The target is a DUF2911 domain-containing protein from unclassified Acidobacteriota.

Target sequence: MMMKRIAIAAVACGLAAPAFAQNNLRDEVTATVAGKAVAIEYGRPSLKGRDMLAQADIGKPWRMGADAATSLKTEADLTFGAVSVPKGEYILKATKVADNQWQLNVLSKADNSKVADIPLTASKLDTSQETFTIDLKGDKEKGEFSMAWGSTALKASFTGK

Starting minibinder: SRVRLSPEALRLLEKFLRKAPDPEEVEEFVEEMLREGSVSEAAREAFIRYLEEKGEEHIGFFSEEDRERLIEVLRSQ

Folding the sequences together gives this model.
């Protein structure tokens, strides 16, 4: 951040009511699968020396980012193993279901109802990922979703049509 | 005037720093509250508003229960 807010400095002195900024870095990742676009837009928080995913409570959905919700827009019908996600727009969350066991939650953008839970394959990273990062890869009809933060990477393969 | 922070408020503020996904904008403010054990009435009210504007899961792994409790404790100071 190029400029610190004067309000934060004023809070440290206790002279005036502070004004807090609430924006995190955001990004959009895209892939082409079966000639059709798949995109995820999300916030990108940083670890700053903390064990973020390791601290996740079991069974509590997390927005997979910060600030505004994480969105999935897909022009393709997606299949993750036995789980289908039709073309459309969705909200994504992630839930830790046990130590080193996570699932990707797909929710209807219209009413937040659950559309799918997709098991994620966990692996350990040799180098810590400081800033939360989602990636999408596409090769013809095949795709891969991944996310990484700290020493944890979580992945799911899918196909599109 | 300044308000002394209770032990529970201090505990929740420490938890906030650990569990919020990117507290950069409020980090220095929360660290100062922890160092001084106190906060001005104006700053207390502003931080309560900040916490109220955050929705469930908006501030990372600092749970909705913890957020509501911190607001309640800060109001009672």
């Amino acid at each position: 951040m190029m400029m610190k807010r004067i309000a934060i400095a004023a809070v440290a002195c206790g002279l005036a009511a502070p004004a807090f900024a609430q924006n995190n870095l955001r990004d959009e990742v895209t892939a082409t699968v079966a000639g059709k676009a798949v995109a995820i837009e999300y916030g990108r928080p940083s670890l700053k020396g903390r064990d973020m995913l390791a601290q996740a409570d079991i069974g509590k959905p997390w927005r997979m980012g910060a600030d505004a919700a994480t969105s999935l827009k897909t022009e393709a019908d997606l299949t993750f193993g036995a789980v289908s996600v039709p073309k459309g727009e969705y909200i994504l969350k992630a839930t830790k279901v046990a130590d080193n066991q996570w699932q990707l939650n797909v929710l209807s953008k219209a009413d937040n109802s659950k559309v799918a839970d997709i098991p994620l394959t966990a692996s350990k990273l040799d180098t810590s990922q400081e800033t939360f990062t989602i990636d999408l890869k596409g090769d013809k009809e095949k795709g891969e979703f991944s996310m990484a933060w700290g020493s944890t990477a979580l992945k799911a393969s899918f196909t599109g049509k | 005037s300044r308000v002394r922070l209770s032990p529970e408020a201090l505990r929740l503020l420490e938890k906030f720093l650990r569990k919020a996904p990117d507290p950069e904008e409020v980090e220095e403010f929360v660290e100062e509250m922890l160092r001084e054990g106190s906060v001005s009435e104006a700053a207390r009210e502003a931080f309560i508003r900040y916490l109220e504007e955050k929705g469930e899961e908006h501030i990372g792994f600092f749970s909705e229960e913890d957020r509501e409790r911190l607001i309640e404790v800060l109001r009672s100071q």

All structures and changes in binding described here were predicted by a computational model, and none was measured.

The first mutant carried the swap Glu24Val, and the modelled interaction was about as strong as before. Binder Glu24, in helix 2, had only grazed target Lys48, whereas valine packed against it. Elsewhere, binder Phe61 gained contact with target Gln55 and binder Glu53 lost its hydrogen bond to target Gln22. The starting design remained the template, the best design so far and the basis for further swaps.

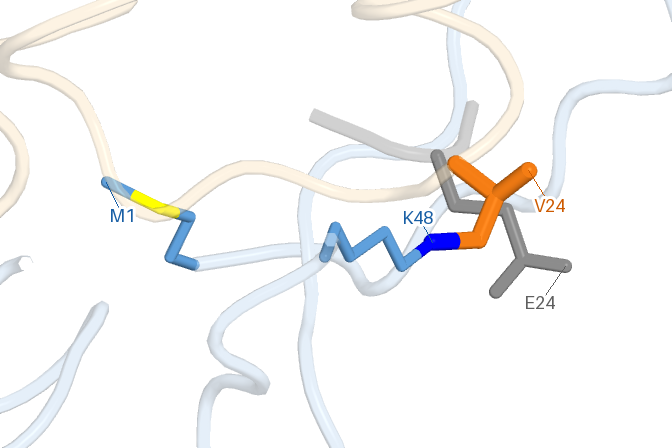
Glu24Val near target Met1 and Lys48, with the old side chain in gray, the new one in orange and target residues in blue. Here and below, any dashes link polar atoms that lie close in one sampled model; the text follows the consensus of the predictions, so the two can differ.

With Leu17Phe/Glu24Gln/Glu32Pro, the modelled interface deteriorated, and the mutant could not be placed reliably on the target. Binder Leu17 had hydrogen-bonded to target Arg50 through its backbone, while Glu32 had no lasting contact. A proline within helix 2 may have disturbed the fold, though the other swaps could also have contributed.

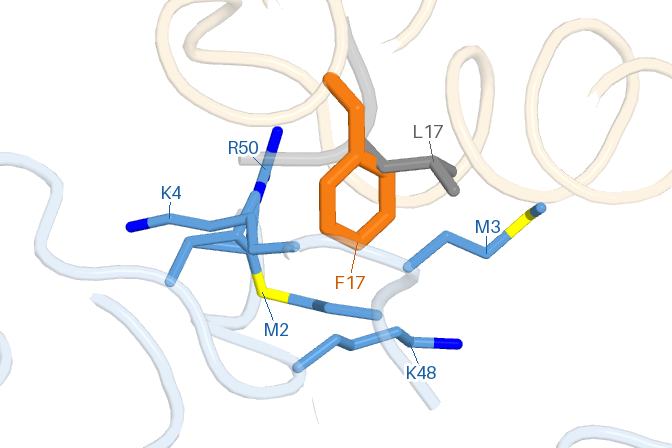
Leu17Phe with target Met2, Met3, Lys4, Lys48 and Arg50.

Asp22Pro/Glu25Arg/Glu32Thr made the modelled interaction stronger. Binder Glu25 had formed a salt bridge with target Arg5. In a shifted pose, the new arginine lay against target Ala19 and Gln22 and made a backbone hydrogen bond to Gln22, as did binder Glu24. Binder Pro22 only brushed target Arg50, Thr32 had no steady partner, and Ala20 lost its backbone bond to that arginine. The closer fit around target Gln22 may have helped, as may proline's stiffening of the loop. This mutant became the template.

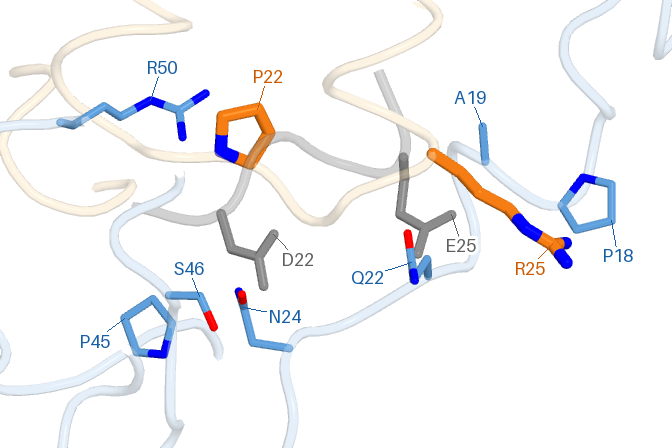
Glu25Arg and Asp22Pro with target Pro18, Ala19, Gln22, Asn24, Pro45, Ser46 and Arg50.

The modelled interaction became much weaker with Arg18Leu/Lys19Ile, and no dependable pose emerged. Binder Arg18, in helix 1, had made both backbone and side-chain hydrogen bonds to target Gln55, while Lys19 lightly touched target Met52, Gln55 and Asp57. Leucine and isoleucine side chains cannot hydrogen-bond, so they probably suited this largely polar patch poorly.

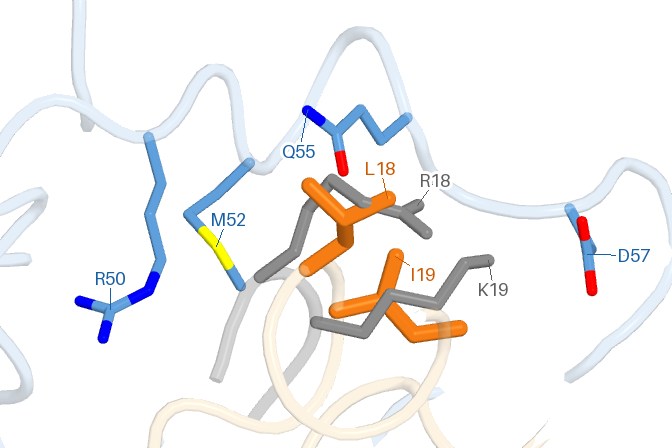
Arg18Leu and Lys19Ile with target Arg50, Met52, Gln55 and Asp57.

Phe29Tyr/Thr32Met/Ala46Val left the modelled interface essentially unchanged. Like the phenylalanine before it, binder Tyr29 packed on target Phe20, and it traded target Val11 and Ala12 for Leu15, Ala16 and Ala19. Binder Met32 reached target Ala12, and Val46 kept alanine's contact with Phe20. The extra hydrophobic bulk was accommodated without a net benefit, so the template stayed.

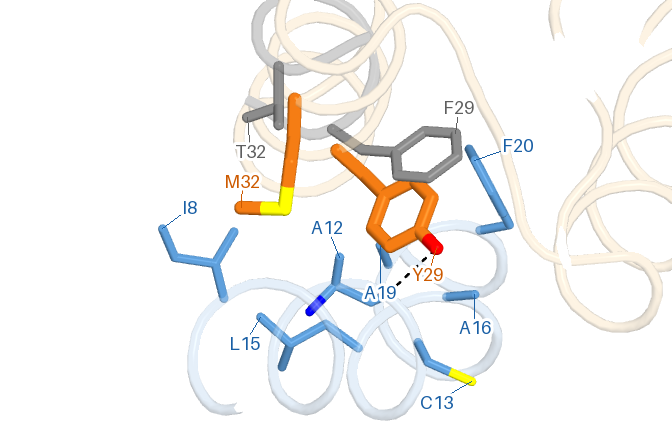
Phe29Tyr and Thr32Met with target Ile8, Ala12, Cys13, Leu15, Ala16, Ala19 and Phe20.

Arg18Leu/Tyr50Pro weakened the modelled interaction and left the binder's placement uncertain. Leucine again removed a side chain that had hydrogen-bonded to target Gln55. Proline took away a ring that had rested on target Phe20, and it probably strained binder helix 3 as well. Either swap could have been responsible.

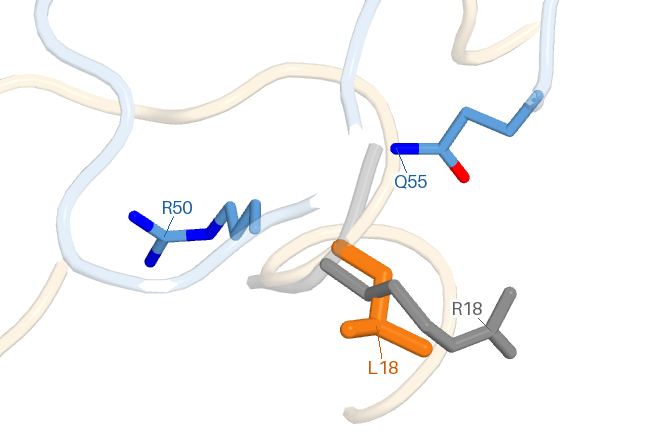
Arg18Leu with target Arg50 and Gln55.

For Val26Thr/Tyr50Phe/Phe61Glu, the modelled interface deteriorated sharply, with no convincing pose. Binder Val26 and Tyr50 had both packed on target Phe20, and Phe61, in the loop after helix 3, had sat among target Met52, Leu53, Ala56 and Trp62. Putting a charge into that hydrophobic pocket seemed the likeliest problem, although threonine also brought a hydroxyl to a nonpolar contact.

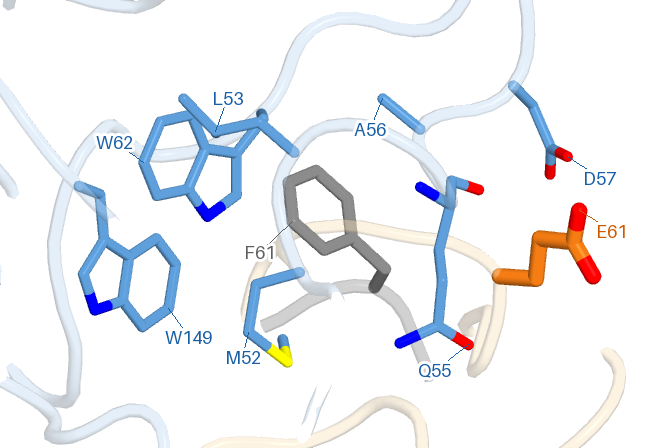
Phe61Glu laid onto the earlier design's pose, with target Met52, Leu53, Gln55, Ala56, Asp57, Trp62 and Trp149.

Ser40Pro made no real difference to the modelled interaction. Neither residue held a steady contact with the target from this short binder strand, which probably explained the tolerance. The swap was not kept.

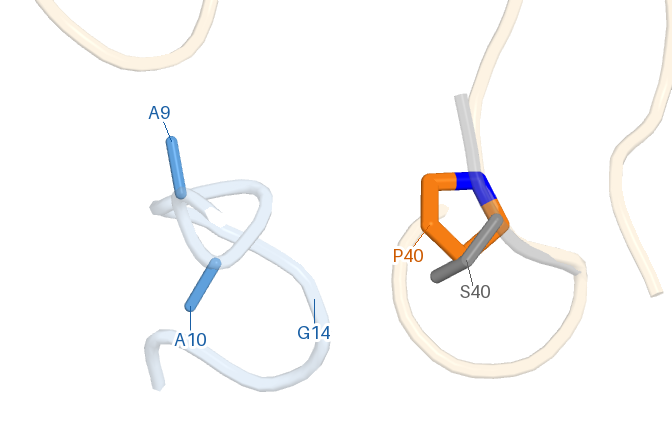
Ser40Pro with target Ala9, Ala10 and Gly14.

Pro21Phe/Glu36Val gave a far weaker modelled interaction and no trustworthy placement. Binder Pro21, in the loop between helices 1 and 2, had nestled against target Arg50, Met52 and Trp149, whereas Glu36 had no regular partner. A phenyl ring may have been too large for the space that the compact proline occupied.

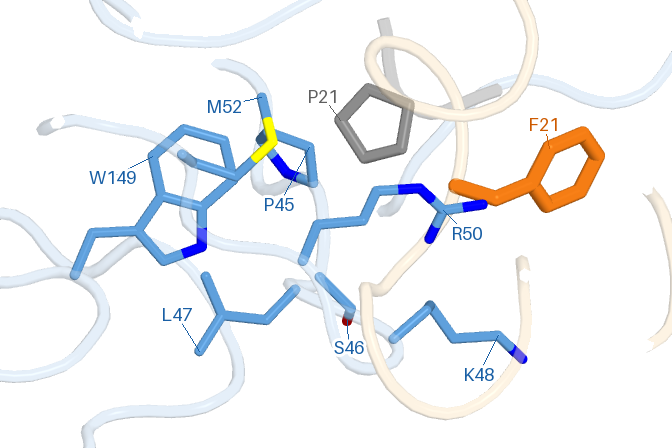
Pro21Phe laid onto the earlier design's pose, with target Pro45, Ser46, Leu47, Lys48, Arg50, Met52 and Trp149.

The modelled interface deteriorated with Glu24Gln/Phe61Tyr, which also lacked a reliable pose. Binder Glu24 had bonded to target Gln22 through its backbone, something glutamine could in principle do too. Tyrosine added a hydroxyl to the ring in the target's Met52 and Trp62 pocket, where it may have lacked room or a partner. However, Glu24Gln had now appeared in two weaker mutants, so it could not be cleared.

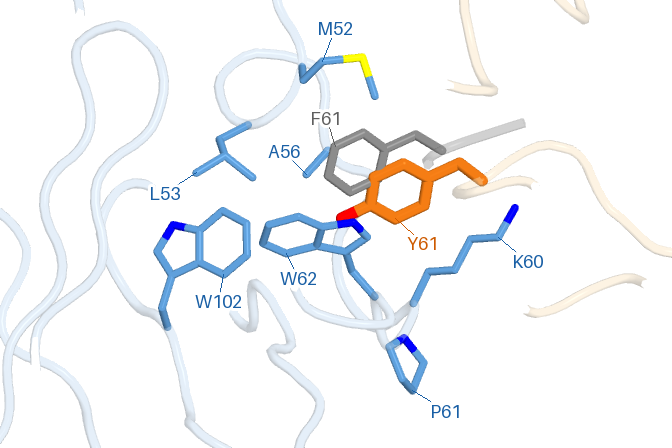
Phe61Tyr with target Met52, Leu53, Ala56, Lys60, Pro61, Trp62 and Trp102.

With Pro21Thr/Glu57Met, the modelled interface improved greatly. Binder Thr21 gave up proline's contacts, packed on target Pro45 and made a backbone hydrogen bond to target Asn24. Binder Glu57 had leaned on target Arg63, but methionine lay against target Asp67, and their backbones hydrogen-bonded. Elsewhere, binder Ala20 and Pro22 gained backbone bonds to target Arg50 and Lys48, binder Lys54 bonded to the backbone of target Phe20, and binder Glu27 lost a salt bridge to Arg50.

Replacing proline frees a backbone NH, and methionine avoids placing an acid beside Asp67. Both may have helped, but their shares could not be separated. The pair was carried forward in the new template.

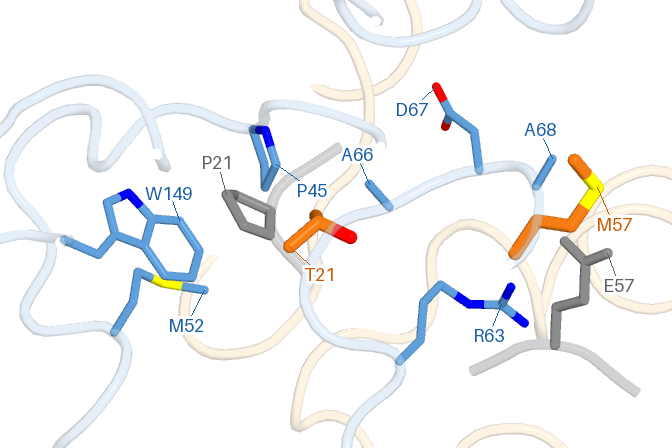
Pro21Thr and Glu57Met with target Pro45, Met52, Arg63, Ala66, Asp67, Ala68 and Trp149.

Ala46Ser/Lys54Asp left the modelled interaction much weaker. In binder helix 3, Ala46 had packed on target Phe20, and Lys54 had hydrogen-bonded to the Phe20 backbone and to target Asn23. Neither replacement kept a steady contact. The pose shifted, and binder Pro22 and Glu24 lost their backbone bonds to the target. Aspartate is short and cannot donate to backbone carbonyls as lysine does, and serine was probably a poorer neighbour for a phenyl ring.

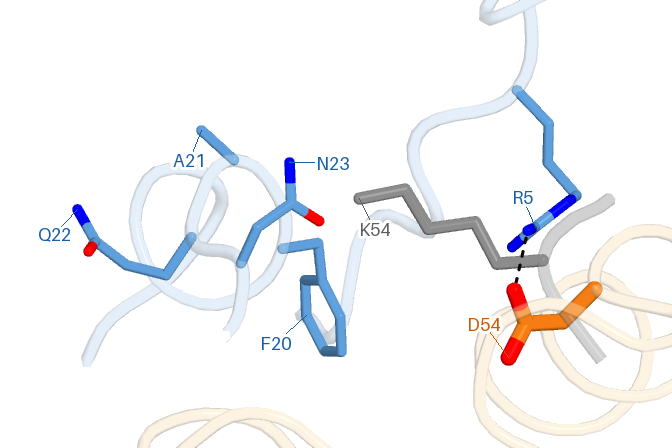
Lys54Asp with target Arg5, Phe20, Ala21, Gln22 and Asn23.

The single swap Glu27Arg strengthened the modelled interaction. Binder Glu27 had formed a salt bridge with target Lys48, and arginine packed against that lysine despite their like charges. Binder His58 gained packing on target Asp67, while binder Lys19 lost contact with target Gln55 and Pro22 lost its bond to Lys48. These contacts did not readily explain the gain. The mutant took over as the template.

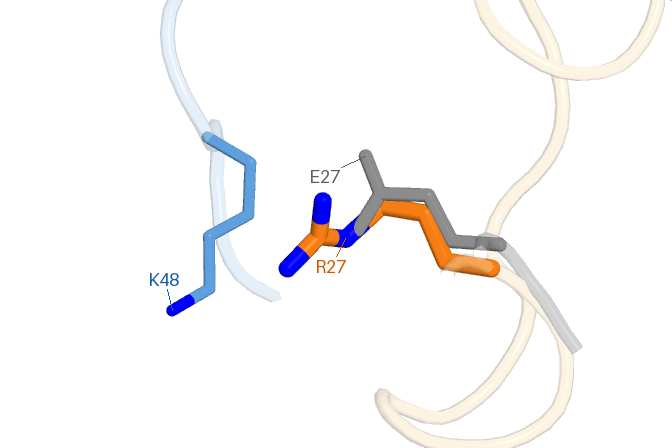
Glu27Arg beside target Lys48.

After Ala43Ser, the modelled interface was much the same. Both side chains only skimmed target Ala16 from binder helix 3, so the hydroxyl apparently had little to add or disturb. The template kept its alanine.

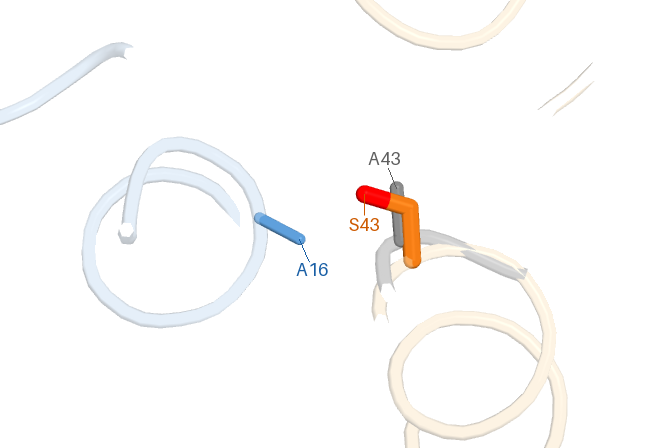
Ala43Ser beside target Ala16.

Phe29Tyr/Phe61Ile caused the modelled interface to deteriorate badly. Binder Tyr29 lost phenylalanine's contact with target Phe20. Ile61 still touched target Met52, Gln55, Ala56 and Trp62 but no longer reached Leu53, and binder Glu24 and Arg25 lost their backbone bonds to target Gln22. Since Tyr29 had been tolerated in an earlier combination, incomplete filling of the pocket by isoleucine was the more plausible cause, though that earlier template differed.

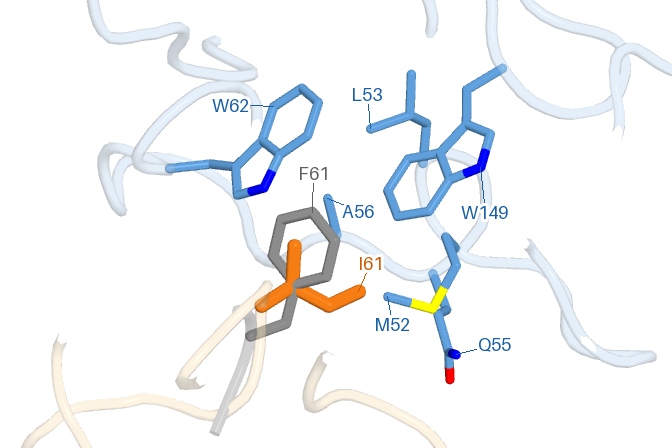
Phe61Ile with target Met52, Leu53, Gln55, Ala56, Trp62 and Trp149.

Arg25Lys/Glu36Gly/Tyr50Trp produced a weaker modelled interaction. Binder Lys25 preserved arginine's contacts with target Ala19 and Gln22, Trp50 still packed on target Phe20, and position 36 stayed off the interface. The visible loss was at binder Lys54, which no longer bonded to the backbone of target Phe20, Ala21 and Gln22. The larger tryptophan, one helical turn away, may have displaced it, and glycine may have loosened helix 2.

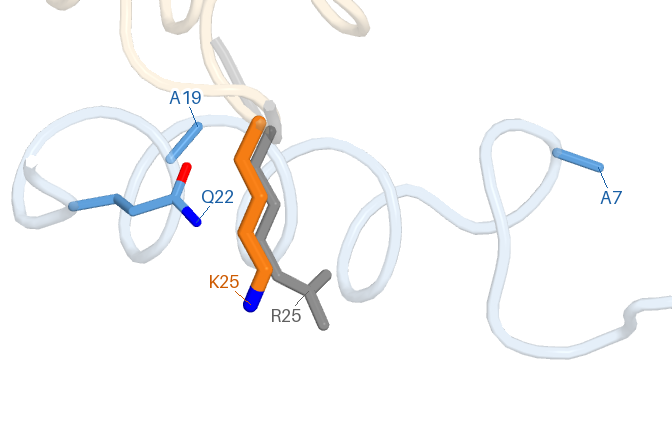
Arg25Lys with target Ala7, Ala19 and Gln22.

The modelled interaction held steady with Glu65Ala. Binder Glu65, in helix 4, had formed a salt bridge with target Lys60 in the starting design but hardly touched it in this template. Alanine lost that faint contact at no apparent cost, and the template was unchanged.

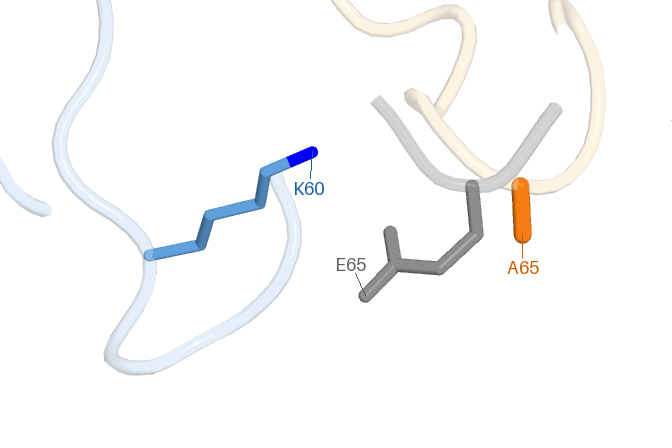
Glu65Ala near target Lys60.

With Phe29Ile/Glu56Trp/Phe61Val, the modelled interaction grew far weaker. Binder Ile29 left target Phe20 and only grazed Val11, while Val61, like isoleucine before it, fell short of target Leu53. Binder Trp56 exchanged a salt bridge with target Arg63 for a backbone bond to it and packing on Arg63, Asp67 and Ala68. The pose moved, breaking the backbone bonds from binder Thr21 to target Asn24 and from binder Glu24 to target Gln22. The new tryptophan contacts seemingly could not make up for losing both phenyl rings.

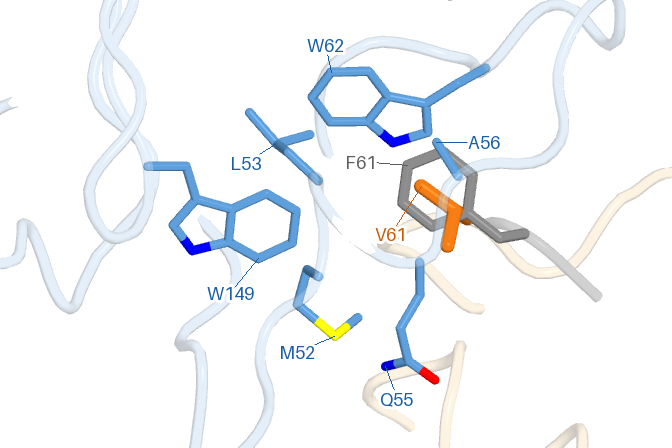
Phe61Val with target Met52, Leu53, Gln55, Ala56, Trp62 and Trp149.

Thr21Val/Pro23Ser/Met57Glu made the modelled interface deteriorate. Binder Val21 retained threonine's contacts and added target Ala66, and Ser23 kept proline's packing while adding hydrogen bonds to target Gln22. Binder Glu57 maintained the backbone bond to target Asp67 but brought a like charge close to it. Binder Lys54 again lost its bonds to the target backbone. That loss and the acid pairing were plausible causes, though no single swap was isolated.

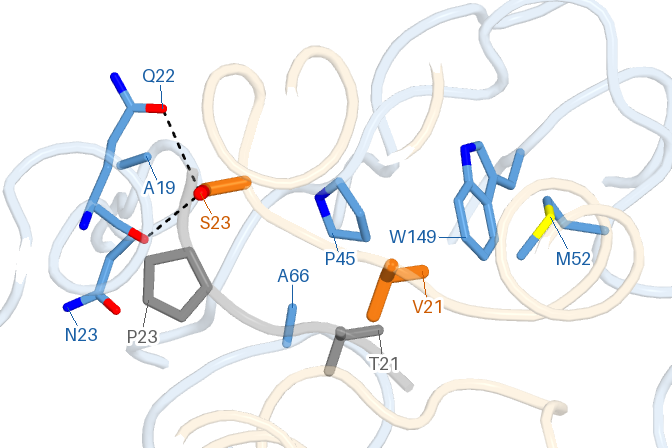
Thr21Val and Pro23Ser with target Ala19, Gln22, Asn23, Pro45, Met52, Ala66 and Trp149.

The best design overall was therefore the template carrying Pro21Thr/Asp22Pro/Glu25Arg/Glu27Arg/Glu32Thr/Glu57Met. Its modelled interaction was much stronger than the starting design's, and its interface was predicted with confidence.

Final sequence: SRVRLSPEALRLLEKFLRKATPPERVREFVETMLREGSVSEAAREAFIRYLEEKGEMHIGFFSEEDRERLIEVLRSQ

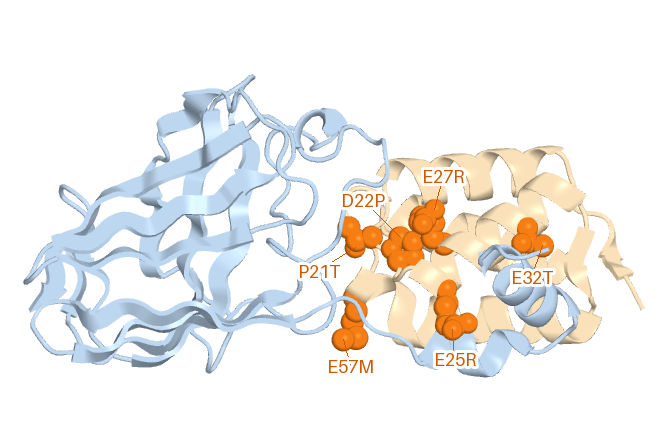
The final complex, with the target in pale blue, the binder in pale orange and side chains that differ from the start as orange spheres.

For this target, the predictions favored two hydrophobic anchors. One was binder Phe61 in the pocket formed by target Met52, Leu53, Gln55, Ala56 and Trp62. Every mutant that replaced it, whether with glutamate, tyrosine, isoleucine or valine, had a weaker modelled interaction, although each carried other swaps too. The other was target Phe20, surrounded by binder Val26, Phe29, Ala46, Phe47 and Tyr50. Nonpolar or aromatic side chains suited this cluster, and extra bulk brought no gain.

Between the anchors, the predictions favored hydrogen bonds, many involving backbone. These called for a compact residue such as threonine at binder position 21 by target Pro45 and Asn24, Glu24 and Arg25 along target Gln22, and the long donor side chain of Lys54 reaching the backbone of target Phe20 to Gln22. Polar Arg18 suited target Gln55, and uncharged Met57 suited target Asp67. Arginine was preferred to glutamate at binder position 27, for reasons that remained unclear, while positions 40, 43 and 65 were indifferent to the swaps tried.

The changes to avoid, judging from mutants that combined several swaps, were hydrophobic replacements at binder positions 18 and 19, a large ring at 21, acids at 54 or 57, prolines within helices 2 and 3, and anything that pulled Lys54 off the target backbone or took the phenyl ring out of the pocket at 61.